The target is a pentapeptide repeat-containing protein from the Streptomyces griseus group, and the sequence used here may represent just one of its domains.

Target sequence: MTKASLQEVDASEAGFRGTRIMGASLFGVDLRGADLTDGVLFQNTFKVIVDDRTVVRGLTGTVFGPITVFSGTSSRDLADAELGEWVAERGGRVQVIPRAR

The starting design is an 85-residue helical minibinder: SSERLYEQYQKSFNALLALLQAGVKDVEILKRESAEKSQILLENGASRSQIRGFIITIKDLMEYMGVSEKDAKEIFNFLRKKFSQ

Modelled complex:
């Protein structure tokens, strides 16, 4: 799927295995419980909502955040190195564009 | 052909990112460079929705890199008008 923007779309628990996303802003997309296994993010806005159920195994590409990570009813924003680490701990490998100083 | 478009998308995005990382925030320079990169994508077979997605993503990137919201919106509106249908 190559929509111009998926901003604020509820994609929770949706399956996106092996999906290549180019030319899309993912600002505000809810990916809690979503499956992004082996996805490729081609320089995307990756300001998404995730939780422990979100699968990012094999996810690659280049992105910029921050992401919002839910743990129960609590959330926190992860940017830069913390975003990259969150993905790496879960079997993915994305390059995160550093924020301007 | 879709692989060529993916490669060109990455090149276009990265060229604009490099300008922003170098501290370029001049609205007229960013308009010109963004329009050039958008035109290259169009010439390489990007659909209308892919061009719109690129333009939105570039607006997000500019704000992320410290371009003011007002300037990023001005650049976005310029590109939207130039590549509208």
């Amino acid at each position: 799927m190559t929509k111009a923007s998926l901003q604020e779309v509820d994609a929770s628990e949706a399956g996106f295995r092996g999906t290549r996303i180019m030319g899309a802003s993912l600002f505000g997309v809810d990916l809690r419980g979503a499956d992004l296994t082996d996805g490729v993010l081609f320089q995307n806005t990756f300001k998404v909502i995730v939780d422990d159920r979100t699968v990012v195994r094999g996810l690659t590409g280049t992105v910029f955040g921050p992401i919002t990570v839910f743990s129960g009813t609590s959330s926190r924003d992860l940017a830069d190195a913390e975003l990259g680490e969150w993905v790496a701990e879960r079997g993915g490998r994305v390059q995160v564009i550093p924020r301007a100083r | 052909s879709s692989e060529r478009l993916y490669e060109q998308y990455q090149k276009s995005f990265n060229a604009l990112l490099a300008l922003l990382q170098a501290g370029v925030k001049d609205v007229e320079i960013l308009k010109r460079e963004s329009a050039e990169k958008s035109q290259i994508l169009l010439e390489n077979g990007a659909s209308r929705s892919q061009i719109r997605g690129f333009i939105i993503t570039i607006k997000d990137l500019m704000e992320y890199m410290g371009v003011s919201e007002k300037d990023a919106k001005e650049i976005f509106n310029f590109l939207r008008k130039k590549f509208s249908q």

The site is a surface of loops. Binder helix 1 lies along the target's R20, M22, F42, Q43 and I97, while helix 3 passes S25, T45 and F64 on its way to the stretch from I97 to A100. However plausible they seem, the structures and binding effects described here are computed predictions, not measurements.

## Mutant 1: positions 10 and 64

Substituting Q to V at position 10 and Y to E at position 64 reduces predicted binding. In helix 1, valine keeps glutamine's contacts with target F42 and Q43. In helix 3, glutamate forms a salt bridge with target K47 but gives up tyrosine's hydrogen bonds to D80 and the backbone of I97 and R99. The new charge pair probably cannot repay that loss.

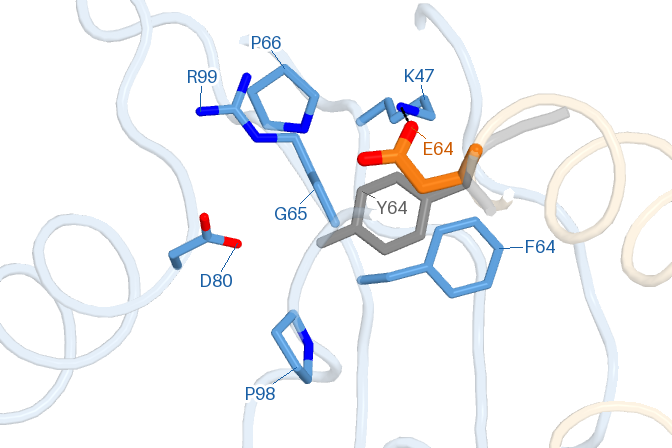
Y to E at position 64 near target K47, F64 and D80, with the old side chain gray, the new one orange and the target's residues blue. Dashes in these pictures mark polar contacts in a single prediction; the text follows the consensus of the predictions, so the two can differ.

## Mutant 2: positions 61 and 64

With L to Y at position 61 and Y to H at position 64, the design ranks far worse. Binder Y61 adds target I97 to leucine's contact with target F64. The shorter H64 stays against that same phenylalanine but has no hydrogen bond to D80. Helix 1 also loses contacts, perhaps because the bulkier Y61 shifts the fit.

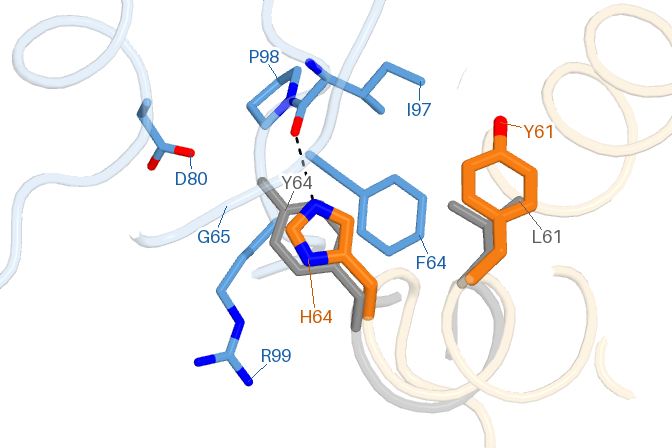
L to Y at position 61 and Y to H at position 64, beside target F64, D80 and I97.

## Mutant 3: positions 3 and 21

Predicted binding is essentially unchanged by E to A at position 3 and Q to N at position 21. Alanine removes a salt bridge to target R20, while neither residue at 21 makes steady contact. Charge pairs exposed to water often contribute little, which may apply here at the start of helix 1.

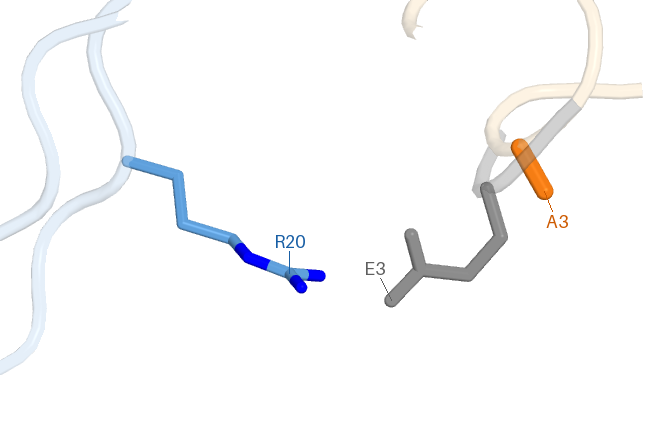
E to A at position 3, opposite target R20.

## Mutant 4: positions 17 and 54

L to R at position 17 with F to L at position 54 gives a poorer predicted binder. Arginine still touches target I97, and the backbone of binder L54 gains a hydrogen bond to target G23. However, binder F13 parts from target F64, and binder Y64 from P98. Disturbed aromatic packing may outweigh the added polar contacts.

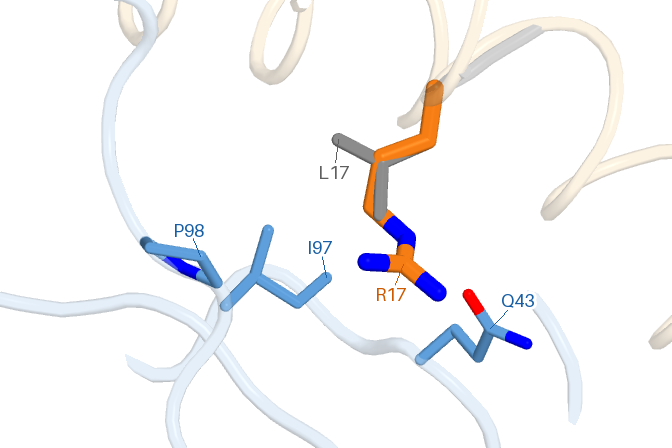
L to R at position 17, near target Q43, I97 and P98.

## Mutant 5: positions 49 and 52

The mutant carrying S to D at position 49 and R to E at position 52 ranks about level with the running best. Serine's hydrogen bond to the backbone of target T2 disappears, while glutamate settles closer to target A4 than arginine did. This end of helix 3 appears tolerant of added negative charge.

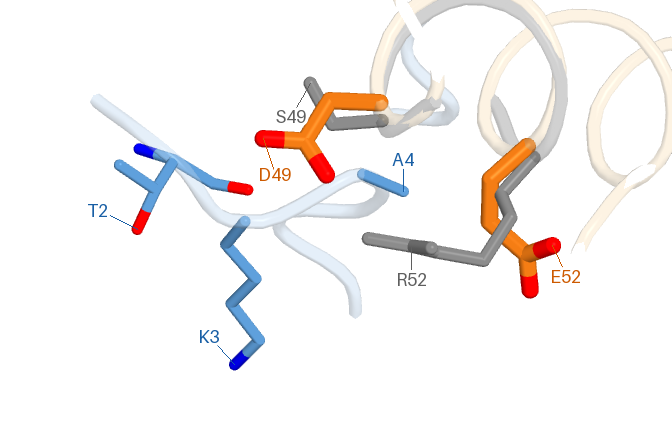
S to D at position 49 and R to E at position 52, facing target T2, K3 and A4.

## Mutant 6: positions 13 and 17

F to T at position 13 and L to D at position 17 are predicted to destabilize the complex severely. No reliable binding arrangement emerges, so the new contacts are unknown. Phenylalanine had covered target Q43, F64 and I97, with leucine also against I97. A small polar residue and an acid are probably poor partners for this largely hydrophobic patch.

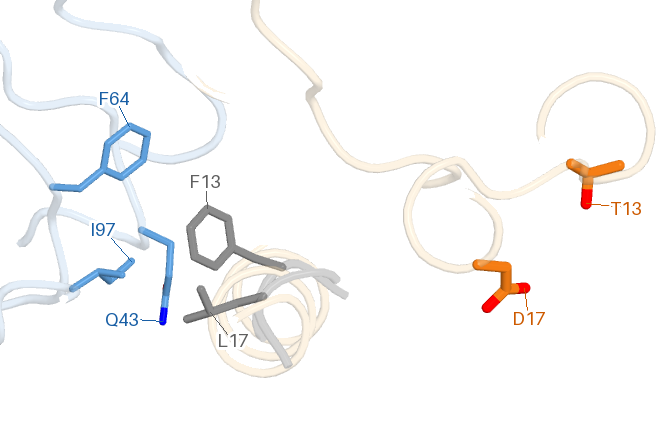
F to T at position 13 and L to D at position 17, overlaid on the earlier pose beside target Q43, F64 and I97.

## Mutant 7: positions 3 and 13

Combining E to D at position 3 with F to T at position 13 sharply reduces predicted binding. Aspartate preserves the salt bridge to target R20. Threonine hydrogen-bonds to target Q43 but no longer reaches F64 or I97. Since position 3 tolerated alanine and L17 is intact here, the missing ring is the likely cause.

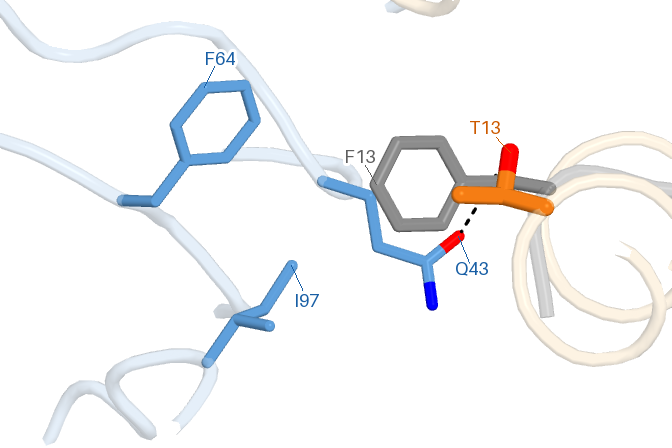
F to T at position 13, with target Q43, F64 and I97.

## Mutant 8: positions 50 and 65

Q to T at position 50 and M to Q at position 65 improve predicted binding, and both enter the running best. Threonine only grazes target M22, where glutamine had rested. Binder Q65 keeps methionine's contact with target A100 and adds a hydrogen bond to the backbone of P98. An amide suits exposed backbone, although the two substitutions cannot be credited separately.

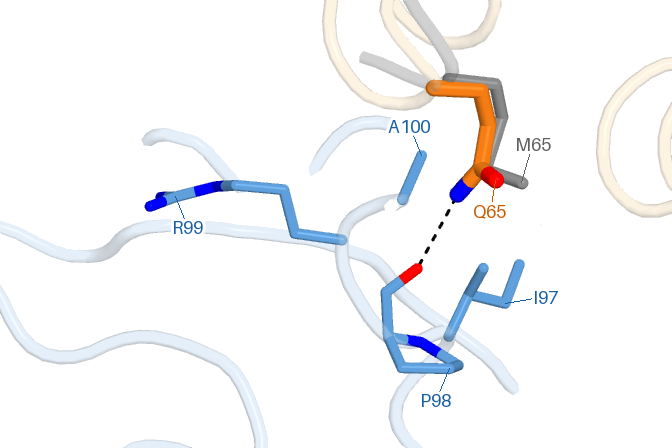
M to Q at position 65, alongside target I97 to A100.

## Mutant 9: positions 6 and 56

Y to V at position 6 and I to R at position 56 yield a better predicted binder, which becomes the running best. Valine touches target M22 and F42 as tyrosine did, suggesting that a ring is unnecessary there. Arginine lies against target S25, which isoleucine was only brushing, and binder Q10 gains a hydrogen bond to Q43. Either substitution could be responsible.

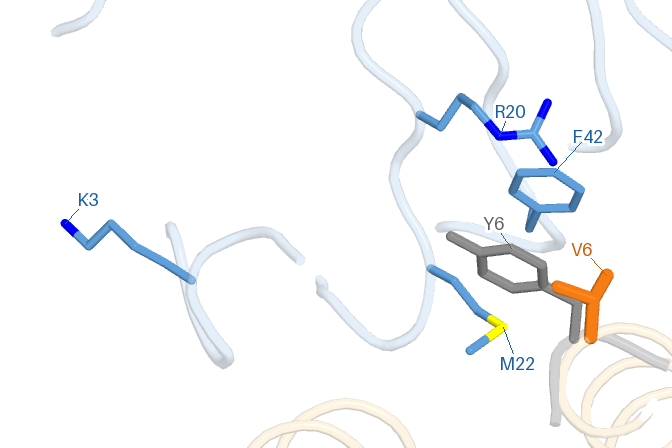
Y to V at position 6, near target R20, M22 and F42.

## Mutant 10: positions 10 and 56

With Q to E at position 10 and R to S at position 56, the design ranks worse. Glutamate remains beside target Q43 but loses the hydrogen bond, possibly because it can accept but not donate one. Serine seems too short to replace arginine against target S25.

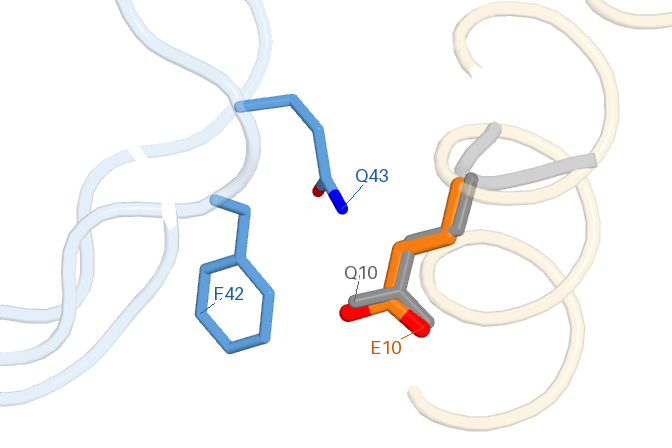
Q to E at position 10, beside target F42 and Q43.

## Mutant 11: positions 61 and 64

Predicted binding is greatly reduced by L to D at position 61 and Y to I at position 64. The model cannot place this binder with confidence. Both original residues covered target F64, and tyrosine also bonded to D80. Aspartate would put charge against a nonpolar ring, while isoleucine has neither tyrosine's reach nor its hydroxyl.

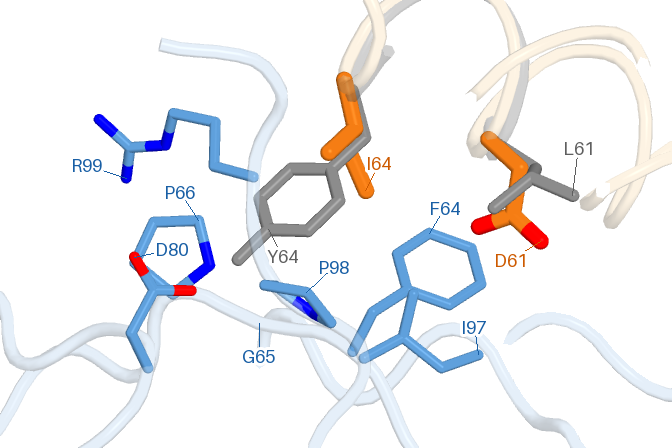
L to D at position 61 and Y to I at position 64, overlaid on the earlier pose near target F64, D80 and P98.

## Mutant 12: positions 56 and 60

R to M at position 56 with D to P at position 60 makes a much poorer predicted binder. Methionine loses arginine's contact with target S25. Proline touches target F27, T45 and F64 but cannot form aspartate's hydrogen bonds to S25 and T45. Lacking a backbone NH, it may also distort helix 3.

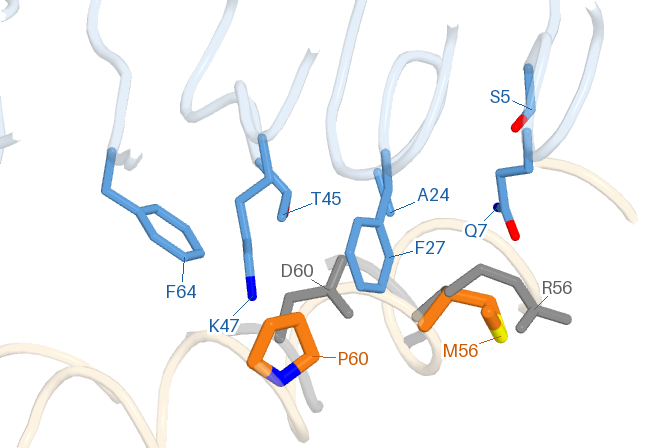
R to M at position 56 and D to P at position 60, near target Q7, F27, T45 and F64.

## Mutant 13: positions 53 and 56

G to Q at position 53 and R to Q at position 56 are predicted to destabilize the complex. Where glycine made only glancing contact, binder Q53 meets target A24 and hydrogen-bonds to the backbone of S25. Binder Q56 keeps arginine's contact with S25 and adds Q7. These apparent gains do not explain the outcome.

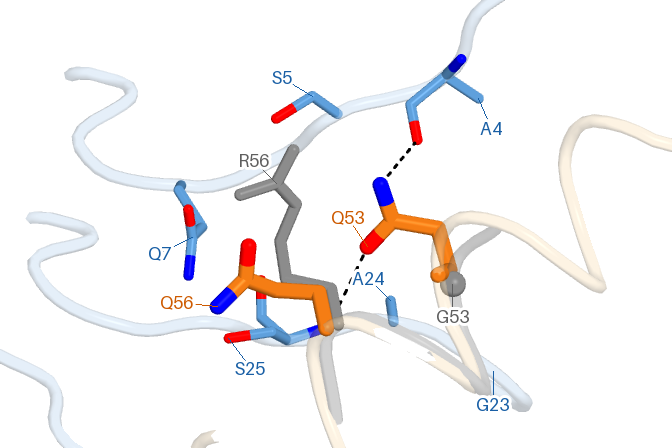
G to Q at position 53 and R to Q at position 56, facing target Q7, A24 and S25.

## Mutant 14: positions 17 and 64

The combination of L to I at position 17 and Y to W at position 64 ranks worse. Isoleucine retains leucine's contact with target I97. Tryptophan spreads onto target P66 and A79 but lacks the bond to D80, and binder F13 loses touch with target F64. Every replacement of Y64 has been accompanied by another substitution, but the pattern suggests that its ring and hydroxyl together matter more than size.

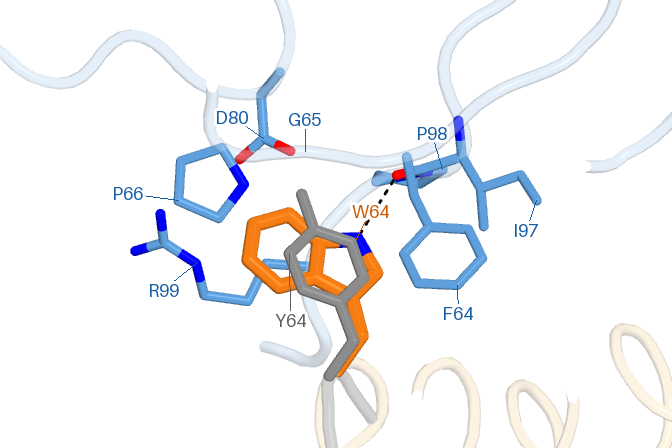
Y to W at position 64, among target F64, P66, D80 and P98.

## Mutant 15: positions 14 and 57

N to D at position 14 and T to I at position 57 are predicted to stabilize the complex, and both join the running best. Aspartate merely brushes target Q43, where asparagine had no steady contact. Isoleucine trades threonine's contact with target F64 for G23, S25 and N44, while binder Y9 gains contacts with F42 and Q43. A closer nonpolar fit at 57 is a plausible reason, even though some hydrogen bonds are lost, including that from binder D60 to S25.

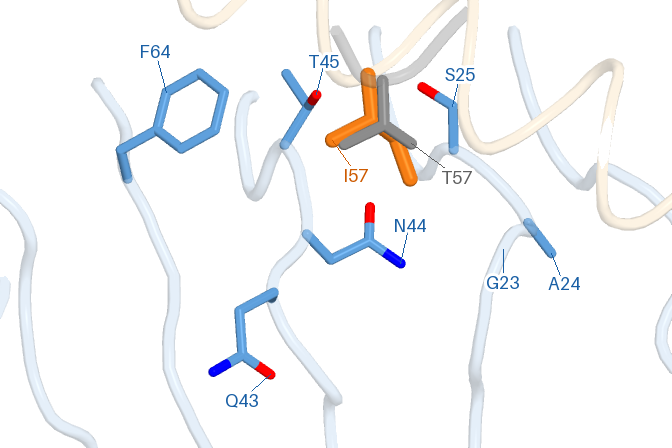
T to I at position 57, near target G23, S25, N44 and F64.

## Mutant 16: positions 14 and 56

D to F at position 14 and R to M at position 56 reduce predicted binding markedly. Phenylalanine makes fuller contact with target Q43 and reaches T62, but binder Y9 no longer lies against Q43. Methionine stays beside target Q7 and S25 without the hydrogen bond that arginine now makes to Q7. These polar neighbors probably suit arginine better, though the new ring may share the blame.

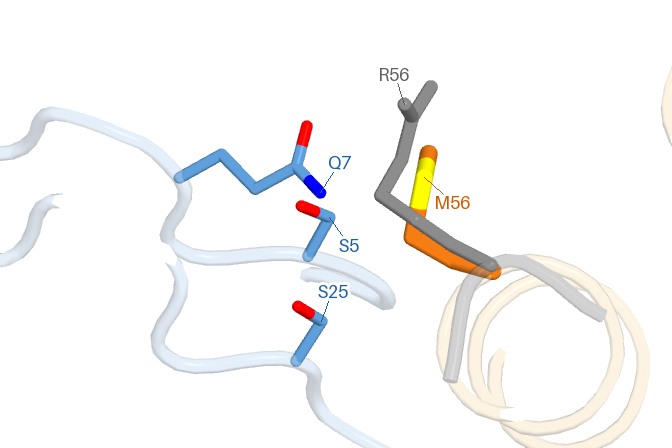
R to M at position 56, with target S5, Q7 and S25.

## Mutant 17: positions 5 and 57

L to N at position 5 with I to R at position 57 ranks far worse. No dependable model of the complex is obtained. Leucine had supplied a hydrophobic partner for target M22, and isoleucine had nestled against G23, S25 and N44. Asparagine may suit the first site poorly, and a long, charged arginine may crowd the second.

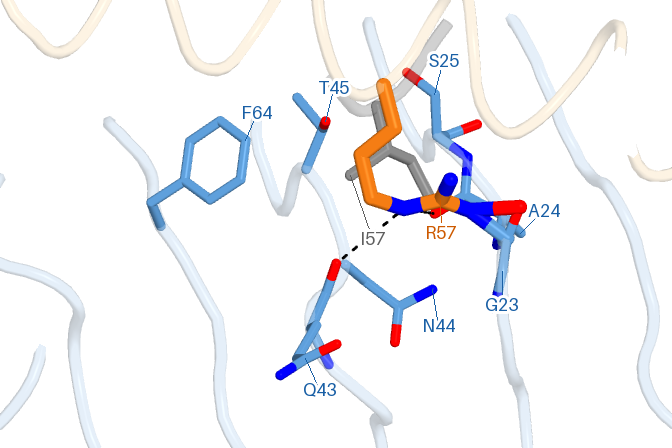
I to R at position 57, near target G23, S25 and N44.

## Mutant 18: positions 13 and 65

F to H at position 13 and Q to V at position 65 give a far poorer predicted binder. Like threonine before it, histidine keeps target Q43 but loses F64 and I97, suggesting that a smaller, polar ring is not enough. Valine touches target A100 but cannot replace glutamine's hydrogen bond to the P98 backbone.

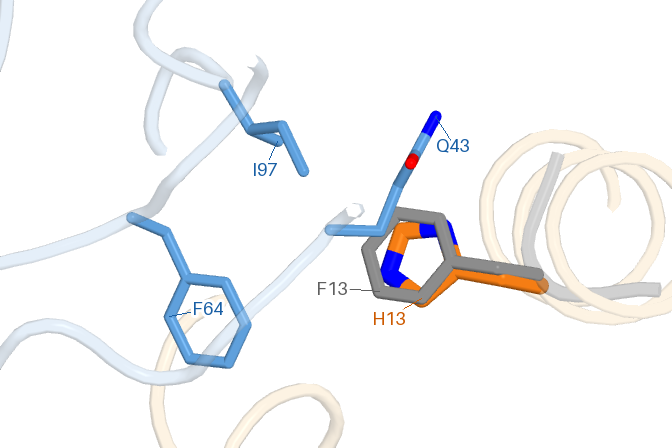
F to H at position 13, with target Q43, F64 and I97.

## What the target favors

The best design overall is mutant 15, which ranks far better than the start and has a confidently predicted interface. It carries V6, D14, T50, R56, I57 and Q65.

Final sequence: SSERLVEQYQKSFDALLALLQAGVKDVEILKRESAEKSQILLENGASRSTIRGFIRIIKDLMEYQGVSEKDAKEIFNFLRKKFSQ

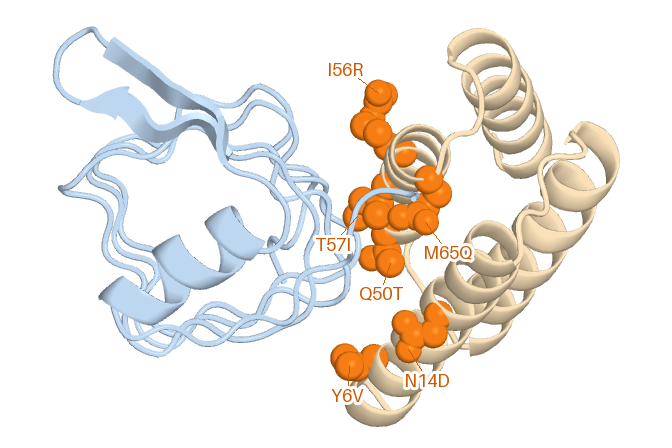
The whole final complex, with the target pale blue, the binder pale orange and the side chains that differ from the start as orange spheres.

Because substitutions come in pairs, individual preferences remain inferences. The predictions favor a hydrophobic cluster around target F64 and I97, built from binder F13, L17, L61 and Y64. Position 13 appears to need a large nonpolar ring, and position 64 a tyrosine that reaches target D80. Along helix 1, binder L5, V6, Y9 and Q10 cover target M22, F42 and Q43, with a small hydrophobe sufficient at 6.

On helix 3, the favored side chains are a long, basic R56 for target Q7 and S25, a compact, nonpolar I57 against G23 and N44, D60 to hydrogen-bond with T45, and the amide of Q65 for the P98 backbone. Binder positions 3, 21, 49 and 52 seem more forgiving.

The predictions argue against small or polar residues at 13, charge at 17, 57 or 61, proline at 60 and methionine at 56. They also argue against trading the established aromatic contacts for extra hydrogen bonds or salt bridges.